Scientist: This site on a VCBS repeat-containing protein from Chitinophaga mixes charged side chains with aromatic and aliphatic ones. How does a nanobody cover the greasy parts without leaving the charges short of partners?

The target sequence is: MASFVLSSAAMAQTVITVNNASARYNAKITAKCESAHFHGEAKIQLLEKERNRAVQTFSSKDFIVQLDSNWKEGDKKAGIADNQQPLVFDDFNFDGEEDVAIRNGNNGSYGGPSYDVYVYNTAKKAFVADKMLTRLASENLGMFETDRFRKQLTVHQKSGCCWHSTITYGLQPGRGLTKVAEVVEEADAGGDMVTVTTSQLVNGKMKKSVQRYKAQEYYKEKEAH

The starting nanobody is: QVQLQESGGGSVQAGGSLTLSCAASGYTLGIIYMGWFRQAPGKENEGVAAIDPITGGTTYADSVKGRFTISRDNAKDTVYLRMNSLKPEDTAIYYCASRHLLIYRGRTKDYWGQGTQVTVSS

A model of the two together, with the target as the first chain:
């Protein structure tokens, strides 16, 4: 046996570089890429832009990303295609420090994207897994949305064709992020009317209001793009 | 599509007052807030004031509390920012913004106006 080469393209590592992943960070992702549409185990390393210094490395069991159009199988380096959110950076707990959510599968509602969420802890100088935020990012319709100014997170859910909800979490002194609002949209069986129930936390109680709309007026024409 | 039309910017001496307005047109159902952001030269964009058009709840930046008041006219989908006791540091481009809740699409969408200059001279 002069040589045995394991014919395993899976042994080839690709370093996927994400420049300007956030205002503070670049990222390098190491994965075994067999196609330009990658999903699988990956290591994610964050680097501070200022000195290109490694900060922390994370693992994802099912990282999902589209590589740029120049990548070919066997290449050791890659960029990512535009208009993707495999890493989401924001201030998720509103403490003034940038946090990170890392794509981990399609475990959300209706097979939607799911994320592992890590919050930066200044005392530890490290990102720490956050169980509540990870549940919000993994058990709903995709990643939650962040409003830095109002210090709120918005989470979306649905059940069937005709029931949808949005829950808003707000920062409450001494309690952290708690539910402060809910909007439930429900279409009639006939499809003519939509009932919108809005609940808002006021003095410890959820106050409810109900409005009804004609479906044609409520649902905007879908974007033509 | 939502269009945001700002008006009311201009120049004023320190201690003076201005009122900005922002009218939303097009599809205006589902707005979860309307508000104002500003950007001074060399500074990051910062939130100034926001109002929830359903509950009337307001949010203000600490730097403007007690001096600025946001209000709305739901009949016209218009918000106003009354700015009193203006200071030179309030000089900035002020942008109207709205966030829409697209519940059946499972996301929000932000819309921005073109911005209006406010200049406060000492």

Colleague: Every structure and outcome here is computed, and none is measured. Numbering runs sequentially along each chain, not by an antibody scheme, and substitutions are always in the binder.

Scientist: In CDR2, D52 forms a salt bridge with target R150, and in CDR3, Y104 rests against target H164 and Y219. Is D52G with Y104V an upgrade?

Colleague: No, a large predicted downgrade, with no reliable bound arrangement. Leaving R150 without its acidic partner is a plausible cause, but the two substitutions cannot be separated.

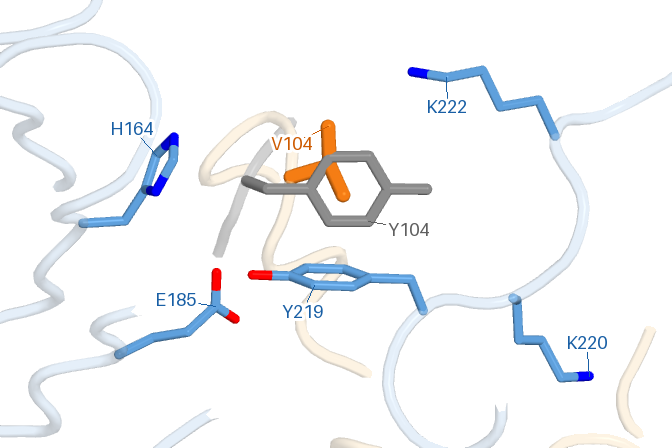
Y104V overlaid on the earlier pose, with the old side chain gray, the new one orange, and target residues including H164 and Y219 blue. The close-ups each come from a single predicted structure, whose polar contacts are dashed; the text goes by what most predictions agree on, which may be fewer bonds.

Scientist: Y27 in CDR1 hydrogen-bonds to the backbone of target Y218, and T59 in CDR2 lies against target F149. True or false: Y27D with T59V makes a weaker binder.

Colleague: True, it is predicted to be far weaker, and its placement is uncertain. Losing either the aromatic ring at 27 or the threonine hydroxyl at 59 could be responsible.

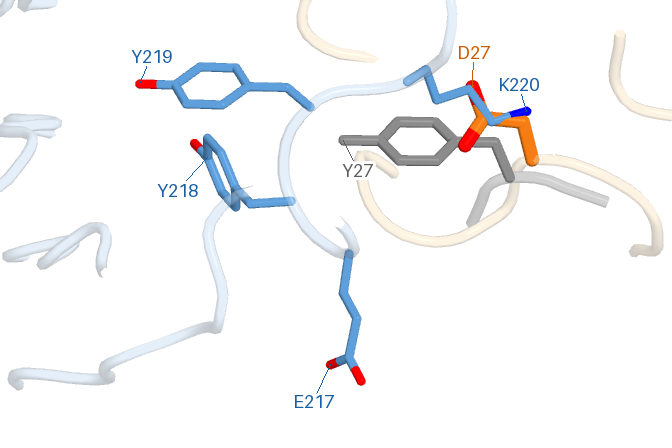
Y27D overlaid on the earlier pose, beside target E217, Y218, Y219 and K220.

Scientist: Take those same contacts with target Y218 and F149. Is the Y27W and T59A mutant worse at binding than the best design so far?

Colleague: Yes, much worse in the prediction, again without a trustworthy complex. Alanine may be too short to cover F149, though tryptophan could contribute. The starting design stays.

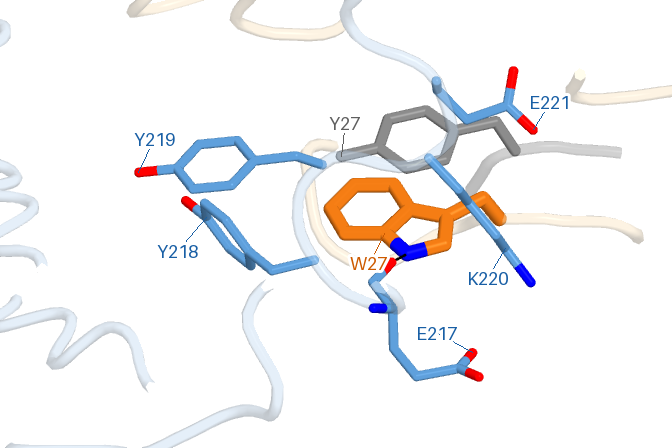
Y27W beside the target stretch from E217 to E221.

Scientist: In CDR3, G106 grazes target H156, while R107 grazes target E145 and H156. Is G106A with R107K an upgrade?

Colleague: No, more of a predicted sidegrade, so it is not kept. A106 settles against target L141 and H156, and K107 retains arginine's charge and faint contacts. The added methyl contact apparently offers little in this pairing.

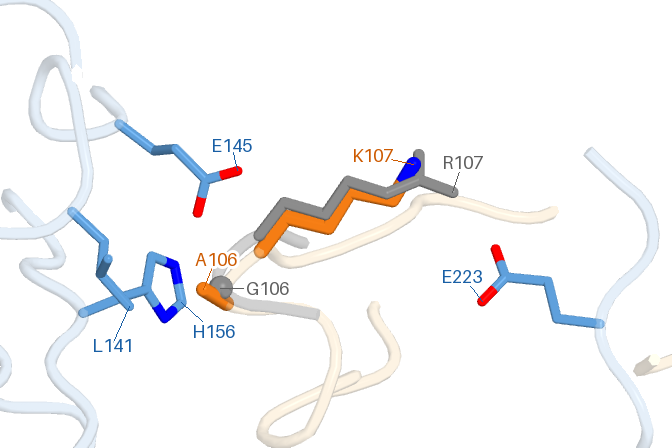
G106A and R107K with target L141, E145, H156 and E223.

Scientist: Neither P53 in CDR2 nor H100 in CDR3 touches the target consistently. True or false: P53G with H100K weakens binding.

Colleague: False, predicted binding becomes stronger, and both are carried forward. Neither new residue makes a steady contact, and binder R99 loses its salt bridge with target D147, so the contacts do not explain the gain.

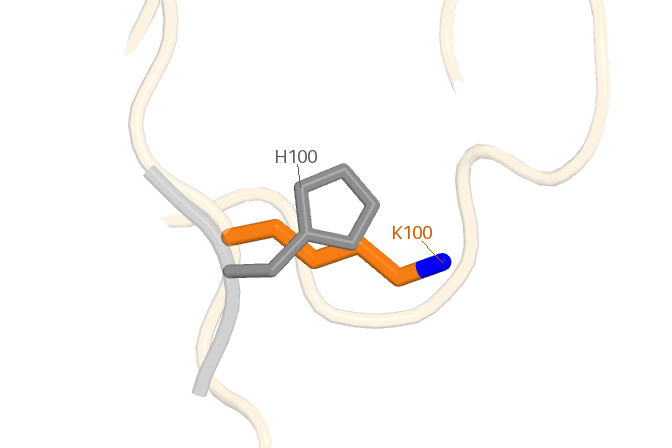
H100K, with no target residue near enough to be drawn.

Scientist: L29 in CDR1 now leans on target Y218. R105 in CDR3 lies against target E223 and hydrogen-bonds to its backbone. Is the L29W and R105S mutant worse than the best design so far?

Colleague: Yes, its computed binding is far worse. W29 reaches target Y213 and Y218 and bonds to the E217 backbone, but S105 only brushes target L141. Binder L101 and I103 both leave target V183, and I103 trades target S165 for Y219. The new contacts probably cannot repay the disturbance to CDR3.

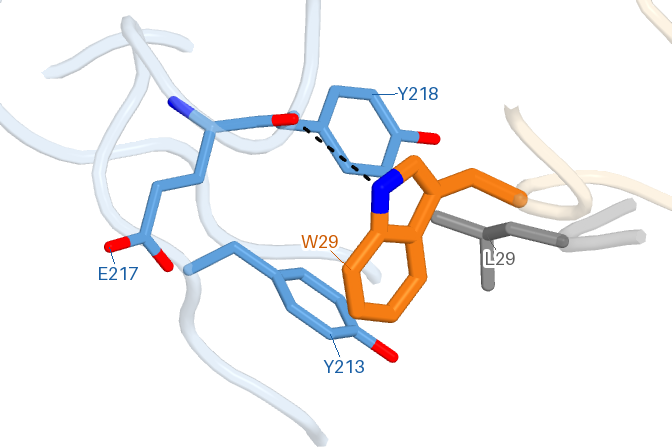
L29W with target Y213, E217 and Y218.

Scientist: In CDR3, R99 skims target T146 and D147. T108 sits against target E145, hydrogen-bonding to it through both backbone and side chain. Is R99Y with T108F an upgrade?

Colleague: No, a steep predicted downgrade, with no dependable pose. Phenylalanine has no hydroxyl to offer the glutamate, which is a likely cost, although the new tyrosine may also fit poorly.

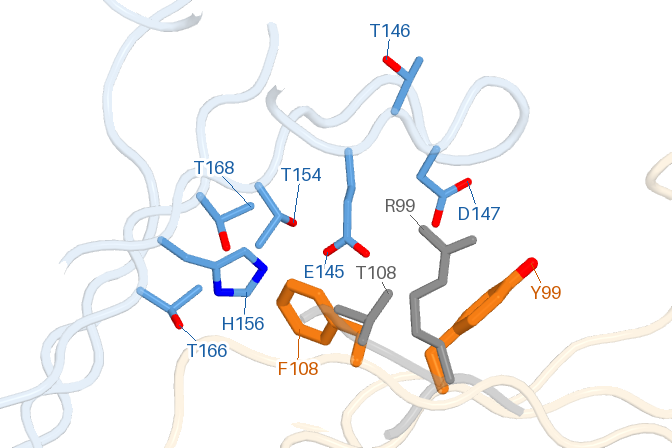
R99Y and T108F overlaid on the earlier pose, near target E145, T146, D147 and H156.

Scientist: Y27 now bonds to the backbone of target E217 and lies along K220 and E221. Y33, also in CDR1, rests on target R150. True or false: Y27F with Y33E makes a weaker binder.

Colleague: True, it is expected to be much weaker, and no convincing complex emerges. Glutamate might seem a natural partner for arginine, but it removes a ring and may put a second negative charge near binder D52. Phenylalanine also lacks the hydroxyl at 27, so the cause is unresolved.

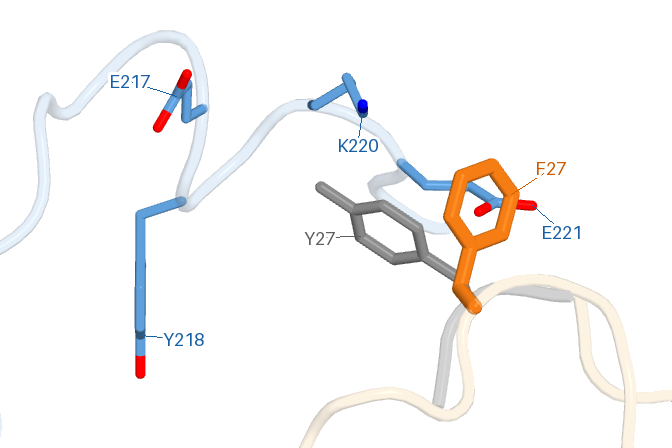
Y27F overlaid on the earlier pose, with target E217, Y218, K220 and E221.

Scientist: G106 still only grazes target H156, and T108 holds target E145. Does the G106L and T108H mutant bind worse than the best design so far?

Colleague: Yes, far worse as modelled. L106 meets target L141 and H164, but H108 hardly reaches E145. Framework F37 also loses target F149, and L101 loses target V183. Broken bonds to E145 would fit both replacements of T108, though leucine may displace the loop as well.

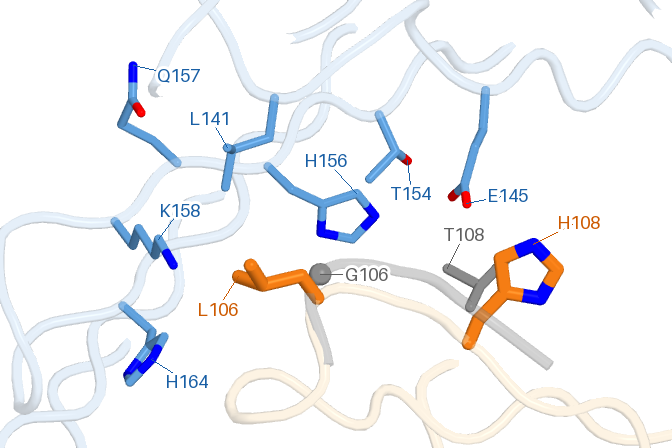
G106L and T108H among target residues including L141, E145, H156 and H164.

Scientist: A50 in CDR2 nestles against target F149 and R150, and Y104 still contacts target H164 and Y219. Is A50L with Y104F an upgrade?

Colleague: No, a severe predicted downgrade, and the binder finds no settled position. Leucine may crowd a space that suits alanine's single methyl group. Y104F removes only a hydroxyl, but its share of the loss is unknown.

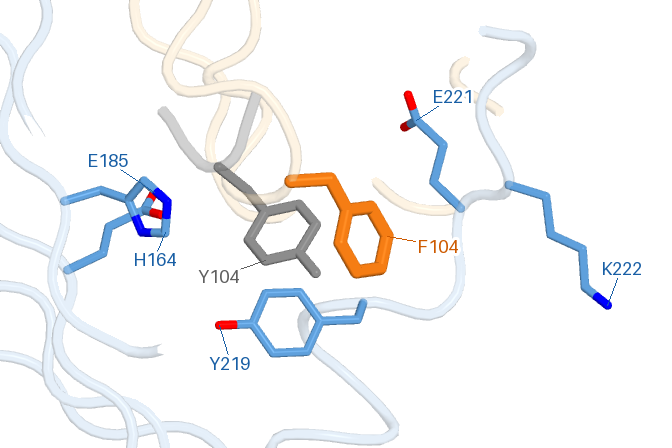
Y104F near target H164, E185 and Y219.

Scientist: I32 in CDR1 lightly touches target R150, while I103 in CDR3 covers target H164, S165, V183 and E185. True or false: I32L with I103R makes a weaker binder.

Colleague: True, predicted binding weakens. L32 remains marginal. R103 keeps E185 and reaches target Y218 and Y219, bonding to the Y218 backbone, while binder L101 loses V183 and binder Y104 loses H164. The long, charged side chain may pull its neighbours off the target's strands.

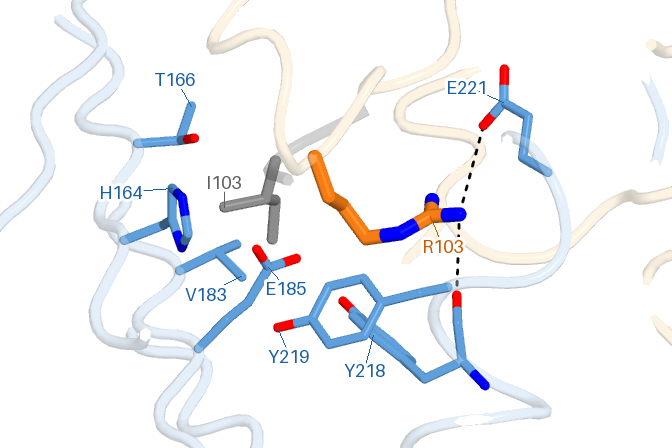
I103R with target H164, V183, E185, Y218 and Y219.

Scientist: G30 in CDR1 has no lasting contact, and L101 in CDR3 sits on target T166 and V183. Is the G30L and L101I mutant worse at binding than the best design so far?

Colleague: No, it is predicted to be better, and both substitutions are kept. I101 holds the same two partners, while L30 just reaches target V183, V196 and Y218. A little more cover for this hydrophobic patch may help, as may isoleucine's different branching, but neither can take the credit alone.

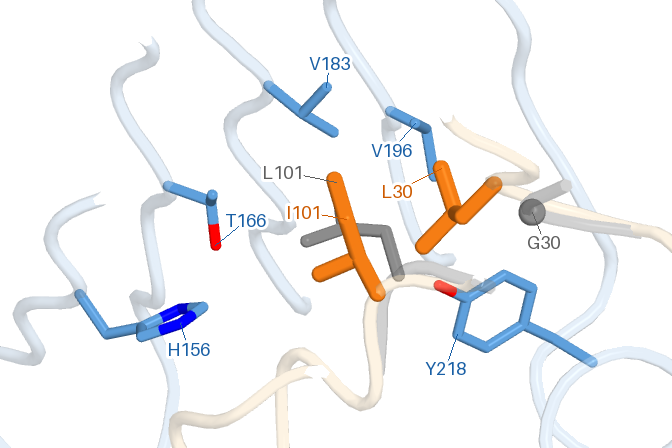
G30L and L101I with target T166, V183, V196 and Y218.

Scientist: T59 still lies against target F149, and in this design K100 forms a salt bridge with target E221. Is T59Y with K100I an upgrade?

Colleague: No, a large computed downgrade. Y59 touches target F149 and R150 and hydrogen-bonds to Q152, but I100 has no regular partner. Binder I103 also shifts from target H164 to Y218 and Y219. The lost salt bridge may outweigh the additions, or the bulk at 59 may alter how the binder sits.

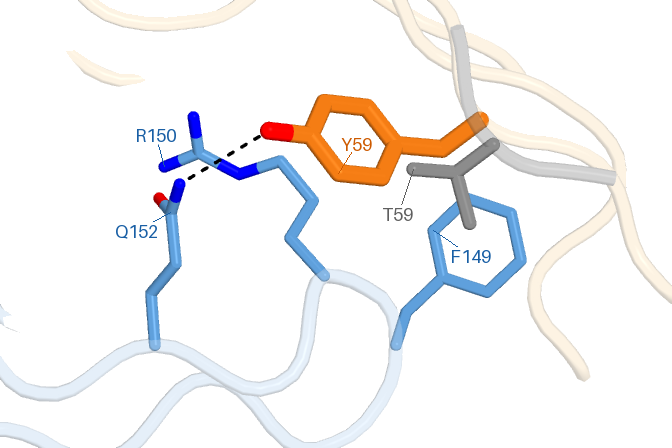
T59Y with target F149, R150 and Q152.

Scientist: Y27 currently rests on target E221, and I103 covers target H164, S165, V183 and E185. True or false: Y27L with I103T weakens binding.

Colleague: True, the modelled binding is weaker. L27 makes no consistent contact. T103 gives up V183, keeps the other three and gains a hydrogen bond to target T166, while the backbone of binder Y104 bonds to E185. These polar gains seem not to offset losing the ring at 27, some hydrophobic contact at 103, or both.

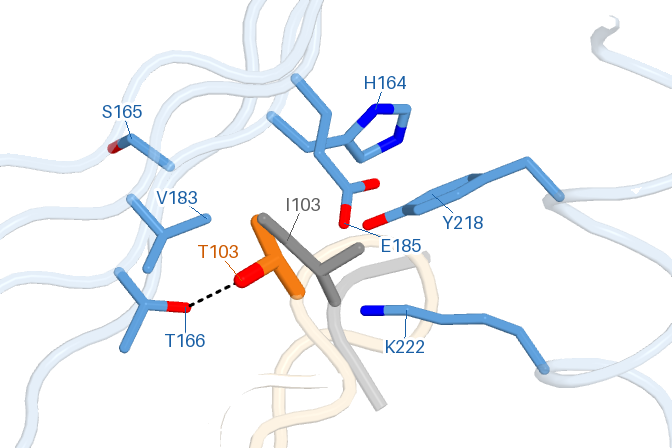
I103T among target H164, S165, T166, V183 and E185.

Scientist: I103 has those same four partners in the best design so far, where Y104 now leans on target K222. Is the I103P and Y104G mutant worse at binding?

Colleague: No, it is better in the prediction, and both are carried forward. P103 rests on target Y218, as does binder L30, and the backbone of G104 hydrogen-bonds to target H164 and E185. Proline restricts the chain while glycine permits unusual bends, so together they may form a turn that brings the backbone within bonding reach.

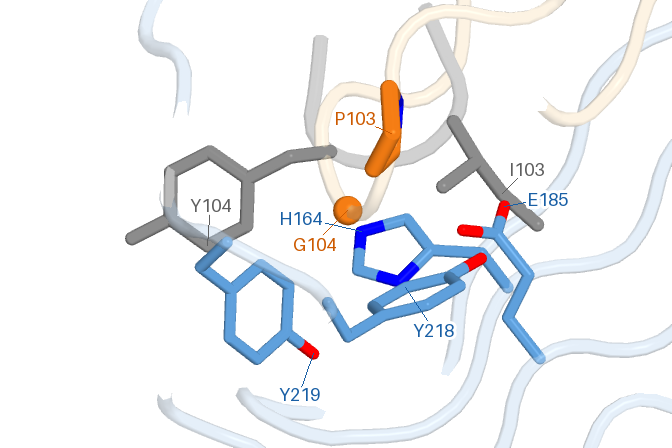
I103P and Y104G, with the old binder overlaid on the new pose, beside target H164, E185, Y218 and Y219.

Scientist: Y27 now bonds to the backbone of target Y218 and lies along K220 and E221, while binder Y33 rests on target R150. Is Y27W with Y33F an upgrade?

Colleague: No, more of a sidegrade as computed, and it is not kept. F33 stays on R150, but W27 only brushes E221. Binder I54 gains contact with target A181 and V183, and T108 loses its backbone bond to target E145, so gains and losses may cancel. Tryptophan's tolerance here casts suspicion on T59A in the earlier pairing, although the surrounding design differs.

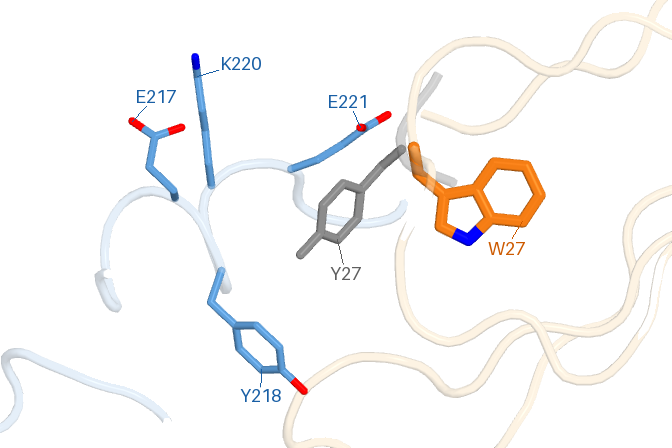
Y27W with target E217, Y218, K220 and E221.

Scientist: Which design comes out best overall?

Colleague: The one carrying G30L, P53G, H100K, L101I, I103P and Y104G. It is predicted to bind far better than the start, with a confidently modelled interface.

Its sequence is: QVQLQESGGGSVQAGGSLTLSCAASGYTLLIIYMGWFRQAPGKENEGVAAIDGITGGTTYADSVKGRFTISRDNAKDTVYLRMNSLKPEDTAIYYCASRKILPGRGRTKDYWGQGTQVTVSS

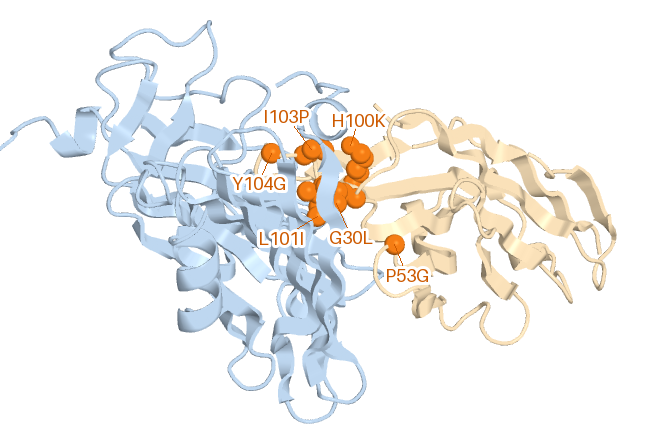
The whole final complex, with the target pale blue, the binder pale orange and the side chains that differ from the start as orange spheres.

Scientist: So what does this target want from a binder?

Colleague: The substitutions come in pairs, so preferences at single positions are inferences. Around target F149 and R150, the predictions favor keeping the binder's small A50, acidic D52, T59 and framework F37, with an aromatic ring at 33. At target E145 they favor T108, a compact hydrogen-bond donor.

Across target T166, V183, Y213 and Y218, they favor moderate aliphatic side chains, supplied by binder L29, L30, I101 and P103, with G104 offering its backbone to target H164 and E185. Along target K220 to E223, the favored design has aromatic Y27, hydrophobic L102 and basic R105 and K109, the last forming a salt bridge with E223.

The predictions disfavor pairs that put bulk at 50 or 108, remove the acid at 52, add one at 27 or 33, or replace T59, K100 or R105. Extra contacts alone are a poor guide, since several mutants gain them while CDR3 loses its hold on target H164 or V183, and their predicted binding falls.